The starting design is a 94-residue minibinder that lays helices 1 and 3 against a zinc ribbon domain-containing protein from Streptomyces.

Target sequence, possibly one domain of the protein: MSDNYLTVIPTDPYWRPSKDAADRAAAVLSGMLPDDDARRGLEAKWHDSVEVVFCGANLKKISCPHCGAELTPGWWGEAVSEHYNEGSSTLMVTVPCCDAETSLNELVYDWPMGFARFRIEVLYPNRAWLTDEELASLADALGHPLRQVLIHI

Starting binder: QPFYNSAAFFQAFGLILVFFRNIDEYPPDSPETQRFFARIRRYVRSMSRDELAALLAFIRRARRRHRRRTGGRNGDAEAIFDELERIFEEALRQ

On binder helix 1, F9, F10, F13 and L17 cover a hydrophobic patch around target V52, F54, P73 and W76. Helix 3 follows the target helix carrying S81 and Y84, with arginines reaching nearby glutamates. All structures and binding effects here are computed predictions, not measurements. Each mutant is built on the best design so far, the incumbent, and compared with it.

## Mutant 1: A62M

According to the structural model, A62M greatly increases binding. The helix 3 alanine has no steady contact, while methionine reaches target Y84, probably covering its ring with a flexible, nonpolar side chain. Binder R61 also shifts onto that tyrosine, giving up its salt bridge to target E78. This mutant becomes the incumbent.

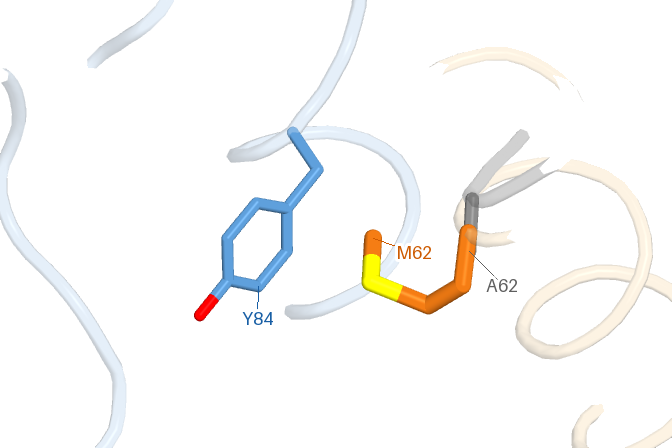
A62M beside target Y84, with the old side chain gray, the new one orange and the target blue. Throughout, dashed lines are the polar contacts of just the one model drawn; the text follows the consensus of the predictions, so the two can differ.

## Mutant 2: Q11Y

After Q11Y, the binder is predicted to bind more loosely. Either side chain on helix 1 rests against target A57, so the bigger ring finds no new partner, though that does not fully explain the drop. Q11 stays.

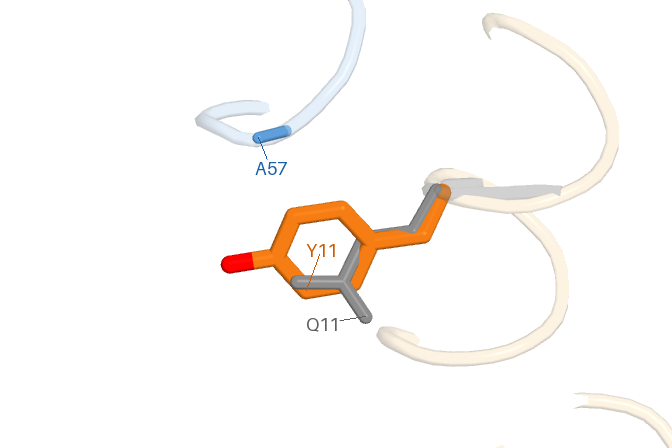
Q11Y beside target A57.

## Mutant 3: V18K

V18K is computed to be neutral for binding. On helix 1, valine touches target Y5 and I153; lysine keeps I153 and trades Y5 for a salt bridge to D3. The exchange seems to break even, and is not adopted.

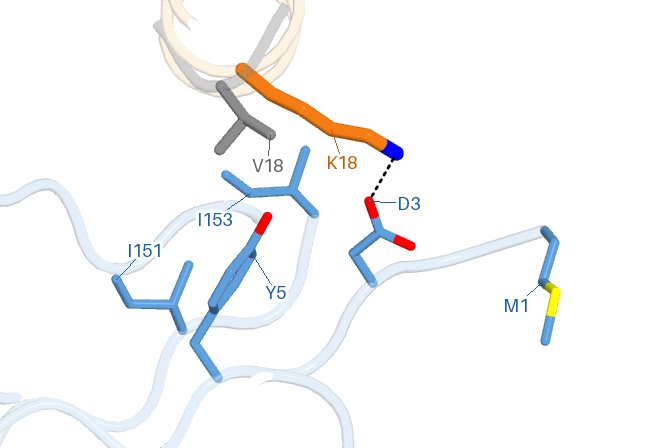
V18K with target D3, Y5 and I153.

## Mutant 4: R61N

The predicted call on R61N: binding hardly changes. This helix 3 position loses its salt bridge to target E82, but asparagine hydrogen-bonds to S81 and still lies against Y84 and N85. One polar contact may compensate for another. The incumbent stands.

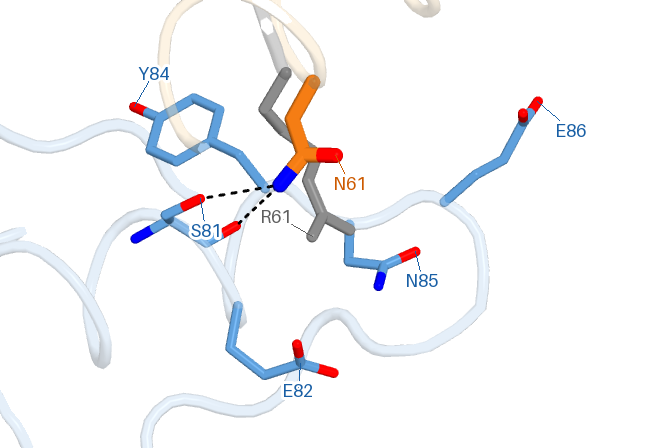
R61N with target S81, E82, Y84 and N85.

## Mutant 5: V18K and A57S

In the model, V18K with A57S increases binding. Binder K18 again pairs with target D3, and now hydrogen-bonds to the target backbone at M1 and I153. Binder position 57, on helix 3, only grazes target E78 and S81 before and after. Since V18K alone is neutral, the serine appears to matter in this combination, although its contacts do not show why. Both mutations carry forward.

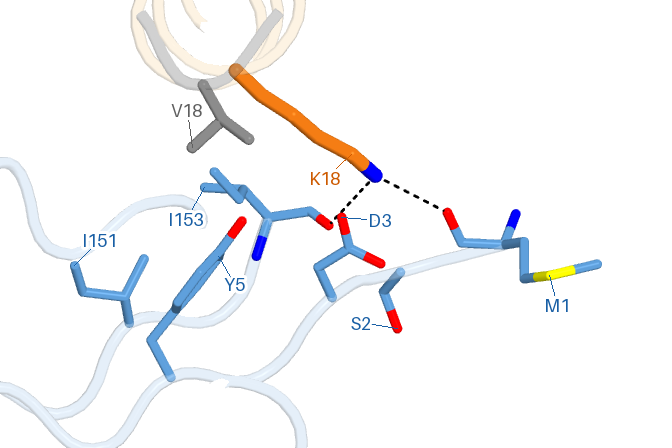
V18K with target M1, D3 and I153.

## Mutant 6: F58L

With F58L, looser binding is expected. Leucine preserves the helix 3 contacts with target S81 and Y84 but misses V80, suggesting that the site needs the reach of the phenyl ring. F58 stays.

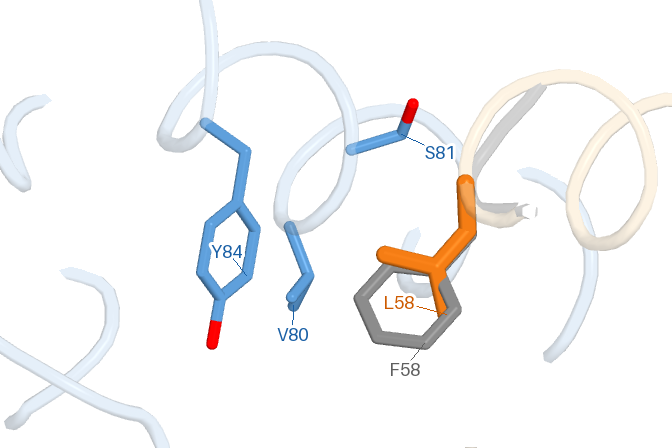
F58L with target V80, S81 and Y84.

## Mutant 7: F13M

F13M is predicted to be unfavorable for binding. Phenylalanine spans target V52, F54 and W76, whereas methionine loses V52. A broad, rigid ring probably fills this aromatic patch better than a thin chain. F13 stays.

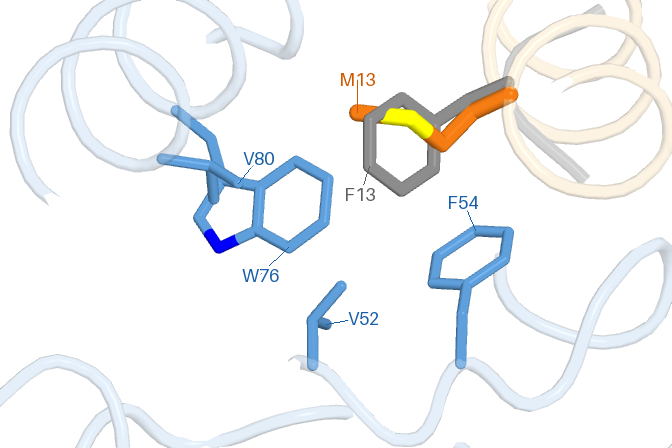
F13M with target V52, F54 and W76.

## Mutant 8: Q11H and A54R

For Q11H with A54R, the prediction is sharply reduced binding. Histidine keeps the contact with target A57. On helix 3, binder A54 sits against target G74, G77 and E78, but arginine holds only G74, and binder F9 and F13 lose target W76 and V52, respectively. A long side chain facing glycines may wedge the proteins apart, though neither mutation is tested alone. Both are dropped.

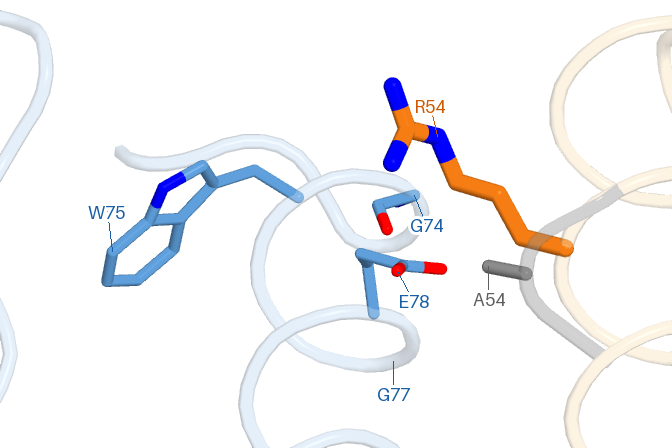
A54R with target G74, G77 and E78.

## Mutant 9: F13W and R21K

The model has F13W with R21K greatly decreasing binding. Tryptophan gains target G77 and V80 but loses V52. Further along helix 1, lysine loses the arginine's salt bridge to target E121 and its contact with Y5, while remaining near the positive K45 and R119. Poor ring fit and uncompensated repulsion are both plausible causes. Neither mutation is kept.

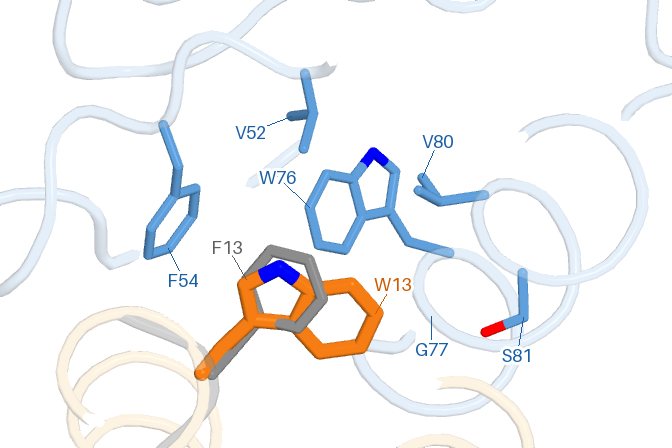
F13W with target V52, F54, W76, G77 and V80.

## Mutant 10: S6P and R61N

After S6P and R61N, the binder is predicted to bind tighter. Binder N61 gives up the salt bridge to target E82, and both it and binder S57 gain hydrogen bonds to target S81. Binder position 6 only brushes target P73 either way, though proline might steady the start of helix 1. R61N is neutral on an earlier incumbent, so the gain could come from proline, from cooperation with S57, or both. The pair carries forward.

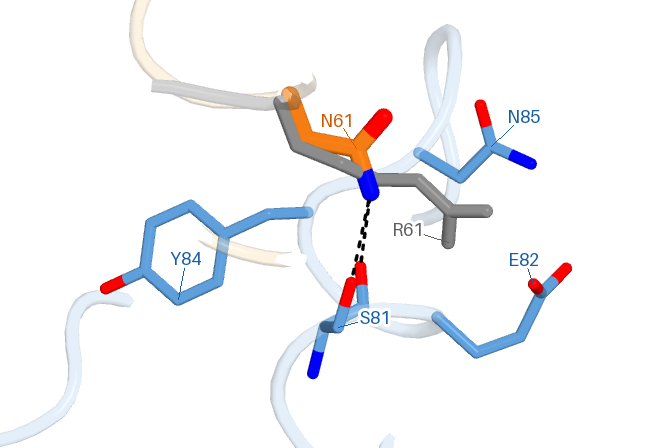
R61N near target S81, E82, Y84 and N85.

## Mutant 11: K18V and A54W

K18V with A54W is computed to be strongly unfavorable. Valine keeps target I153 but loses the lysine's polar contacts. Tryptophan reaches only target G77 and E78, as alanine does, while binder F9 and F13 lose part of the hydrophobic patch. Given the near tie between valine and lysine in mutant 3, bulk at binder position 54 is the likelier cause. Both are discarded.

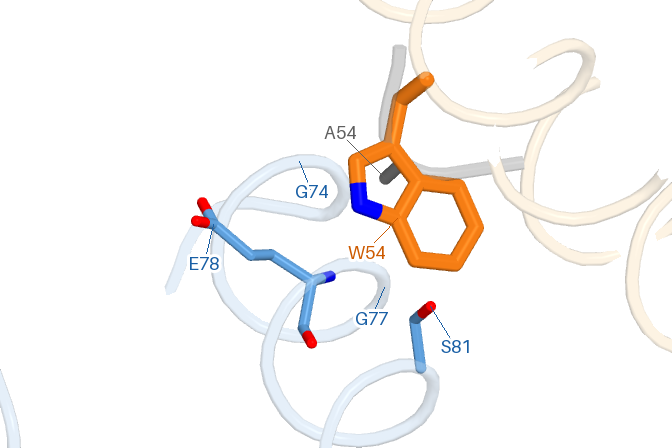
A54W with target G74, G77 and E78.

## Mutant 12: F10Q

The predicted call on F10Q: little effect on binding. Glutamine loses target K60, I62, P73 and W76, but keeps F54 and L59 and hydrogen-bonds to the L59 backbone. That bond may offset the lost packing; a residue with many neighbors is not necessarily essential. F10 stays.

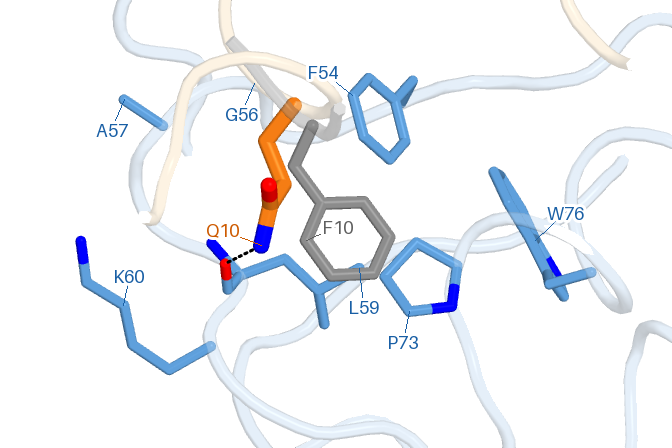
F10Q with target F54, L59, K60, P73 and W76.

## Mutant 13: D50A

According to the model, D50A leaves binding essentially unaffected. Both side chains on helix 3 merely skim target G74, so there seems little to gain or lose. The incumbent stands.

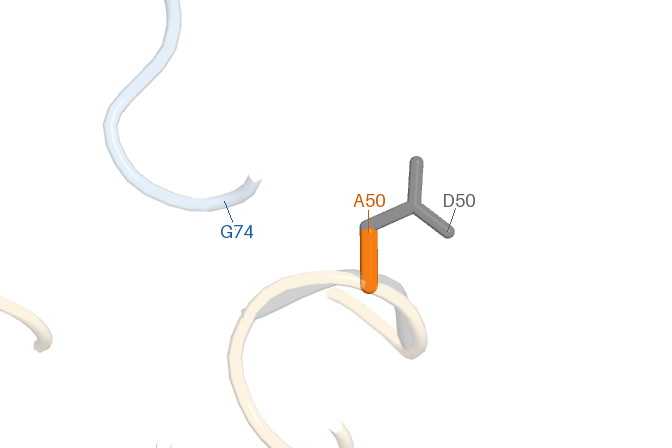
D50A beside target G74.

## Mutant 14: R64G and R65K

After R64G and R65K, the binder is expected to bind as before. On helix 3, glycine removes only marginal contact with target N85 and E86. Lysine loses target Y84 but preserves the salt bridge to target E51, so a positive charge may suffice there. Neither is adopted.

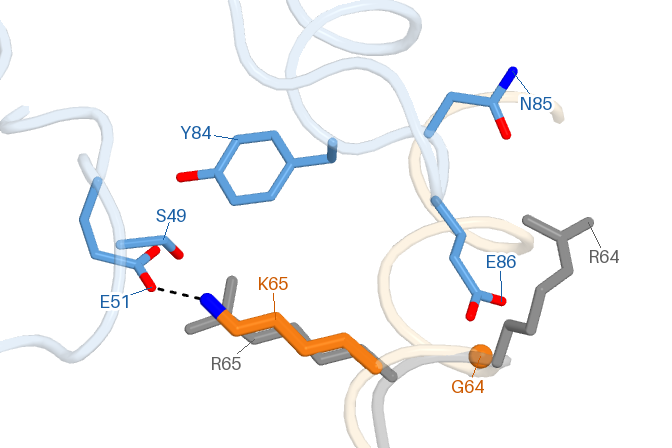
R65K and R64G with target E51, Y84, N85 and E86.

## Mutant 15: F13K and R65A

F13K with R65A is predicted to be highly unfavorable. The model cannot place the binder reliably, so the new contacts are unknown. Lysine would put a charge among target V52, F54, W76 and V80, and alanine cannot form the salt bridge to target E51. Either could contribute, and both are dropped.

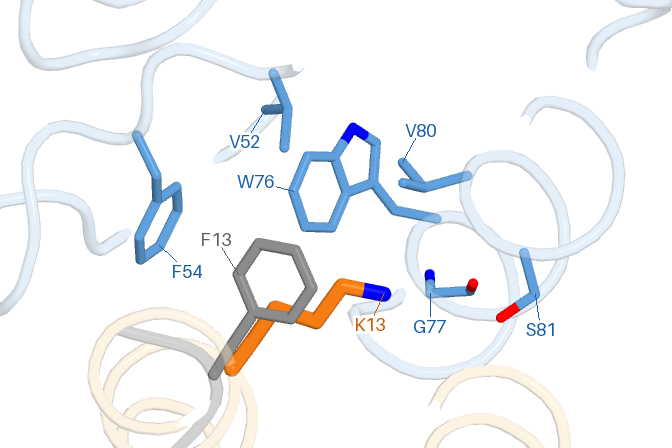
F13K with target V52, F54, W76 and V80.

## Mutant 16: F9L and R65N

For F9L with R65N, the prediction is much weaker binding. Leucine holds target P73 but loses W76 and G77, while asparagine loses the salt bridge to target E51 and scarcely reaches Y84. Both helices give up contacts, so the blame cannot be divided. The incumbent stands.

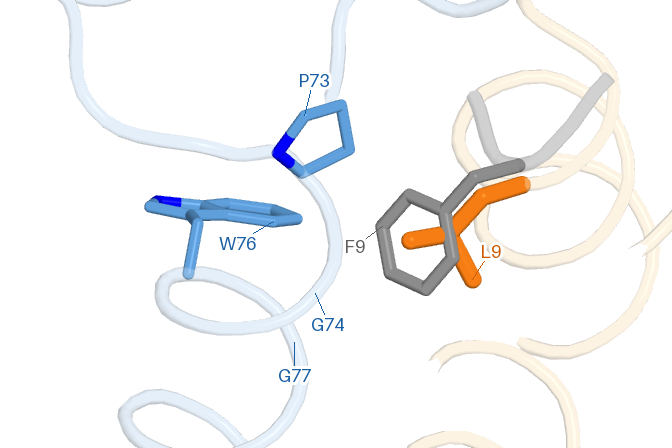
F9L with target P73, W76 and G77.

## Mutant 17: K18L

In the model, K18L leaves binding about the same. Leucine replaces the salt bridge and hydrogen bonds with packing against target M1, D3, Y5 and I153. This site apparently accepts either chemistry. K18 stays.

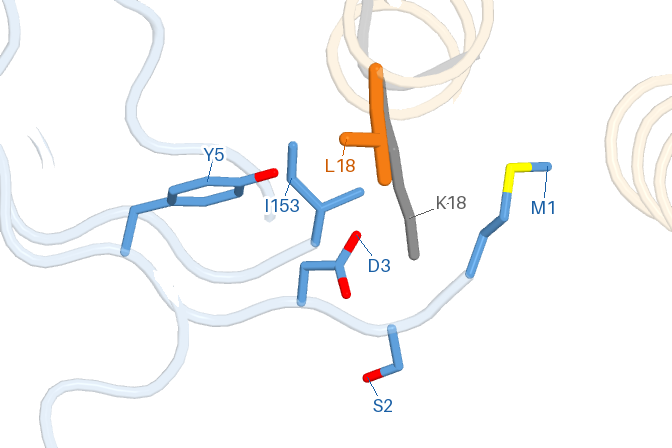
K18L with target M1, D3, Y5 and I153.

## Mutant 18: G14L and R64H

After G14L and R64H, the binder is predicted to bind far more loosely. Both positions start with only glancing contacts; leucine now meets target F54, G56 and I153, and histidine hydrogen-bonds to target E86. However, binder K18 and R21 lose contacts with target D3, I153 and Y5. Leucine may be propping helix 1 away, although its effect is not isolated. Neither is kept.

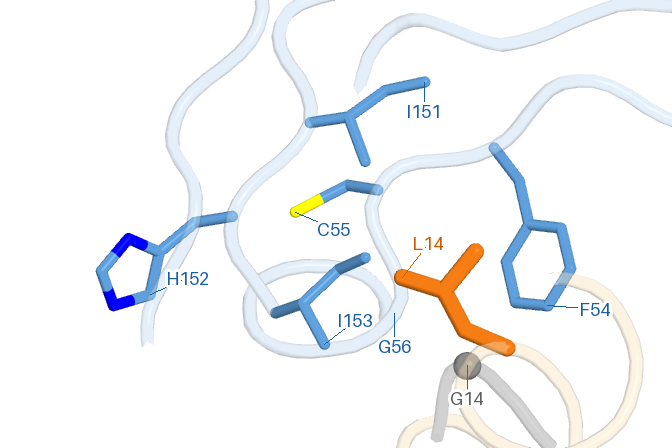
G14L with target F54, G56 and I153.

## The final design and what the target wants

The best design is mutant 10, which carries S6P, V18K, A57S, R61N and A62M and is predicted to bind far better than the start.

Final binder: QPFYNPAAFFQAFGLILKFFRNIDEYPPDSPETQRFFARIRRYVRSMSRDELAALLSFIRNMRRRHRRRTGGRNGDAEAIFDELERIFEEALRQ

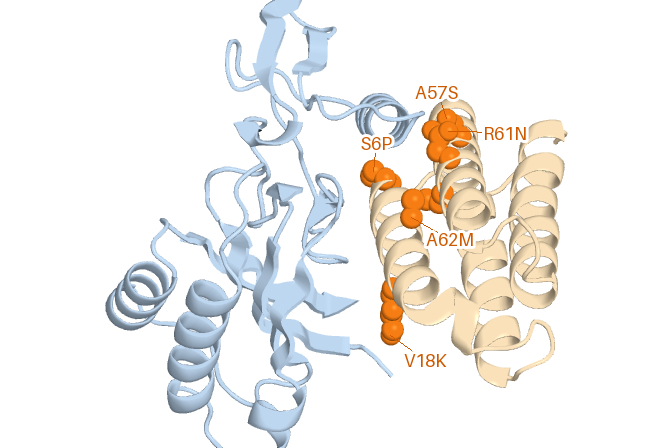
The final complex, with the target pale blue, the binder pale orange and the changed side chains as orange spheres.

On binder helix 1, the predictions favor phenylalanine at 13 over target V52, F54 and W76, probably supported by F9 and the untested L17. Binder R21 seems worth keeping opposite target E121, though the evidence comes from a double mutant. Binder position 10 tolerates glutamine, and 18 accepts lysine, leucine or, on an earlier incumbent, valine.

On binder helix 3, they favor methionine at 62 against target Y84, the clearest single gain, and phenylalanine at 58 reaching target V80. Small polar side chains at binder 57 and 61 suit target S81, and a positive charge at 65 suits target E51.

The predictions argue against slimming binder F13 or F58. Less directly, through double mutants, they also argue against a charge at 13, a neutral residue at 65, and bulk at 14 or 54, where glycine and alanine seem to let both helices sit close to the target.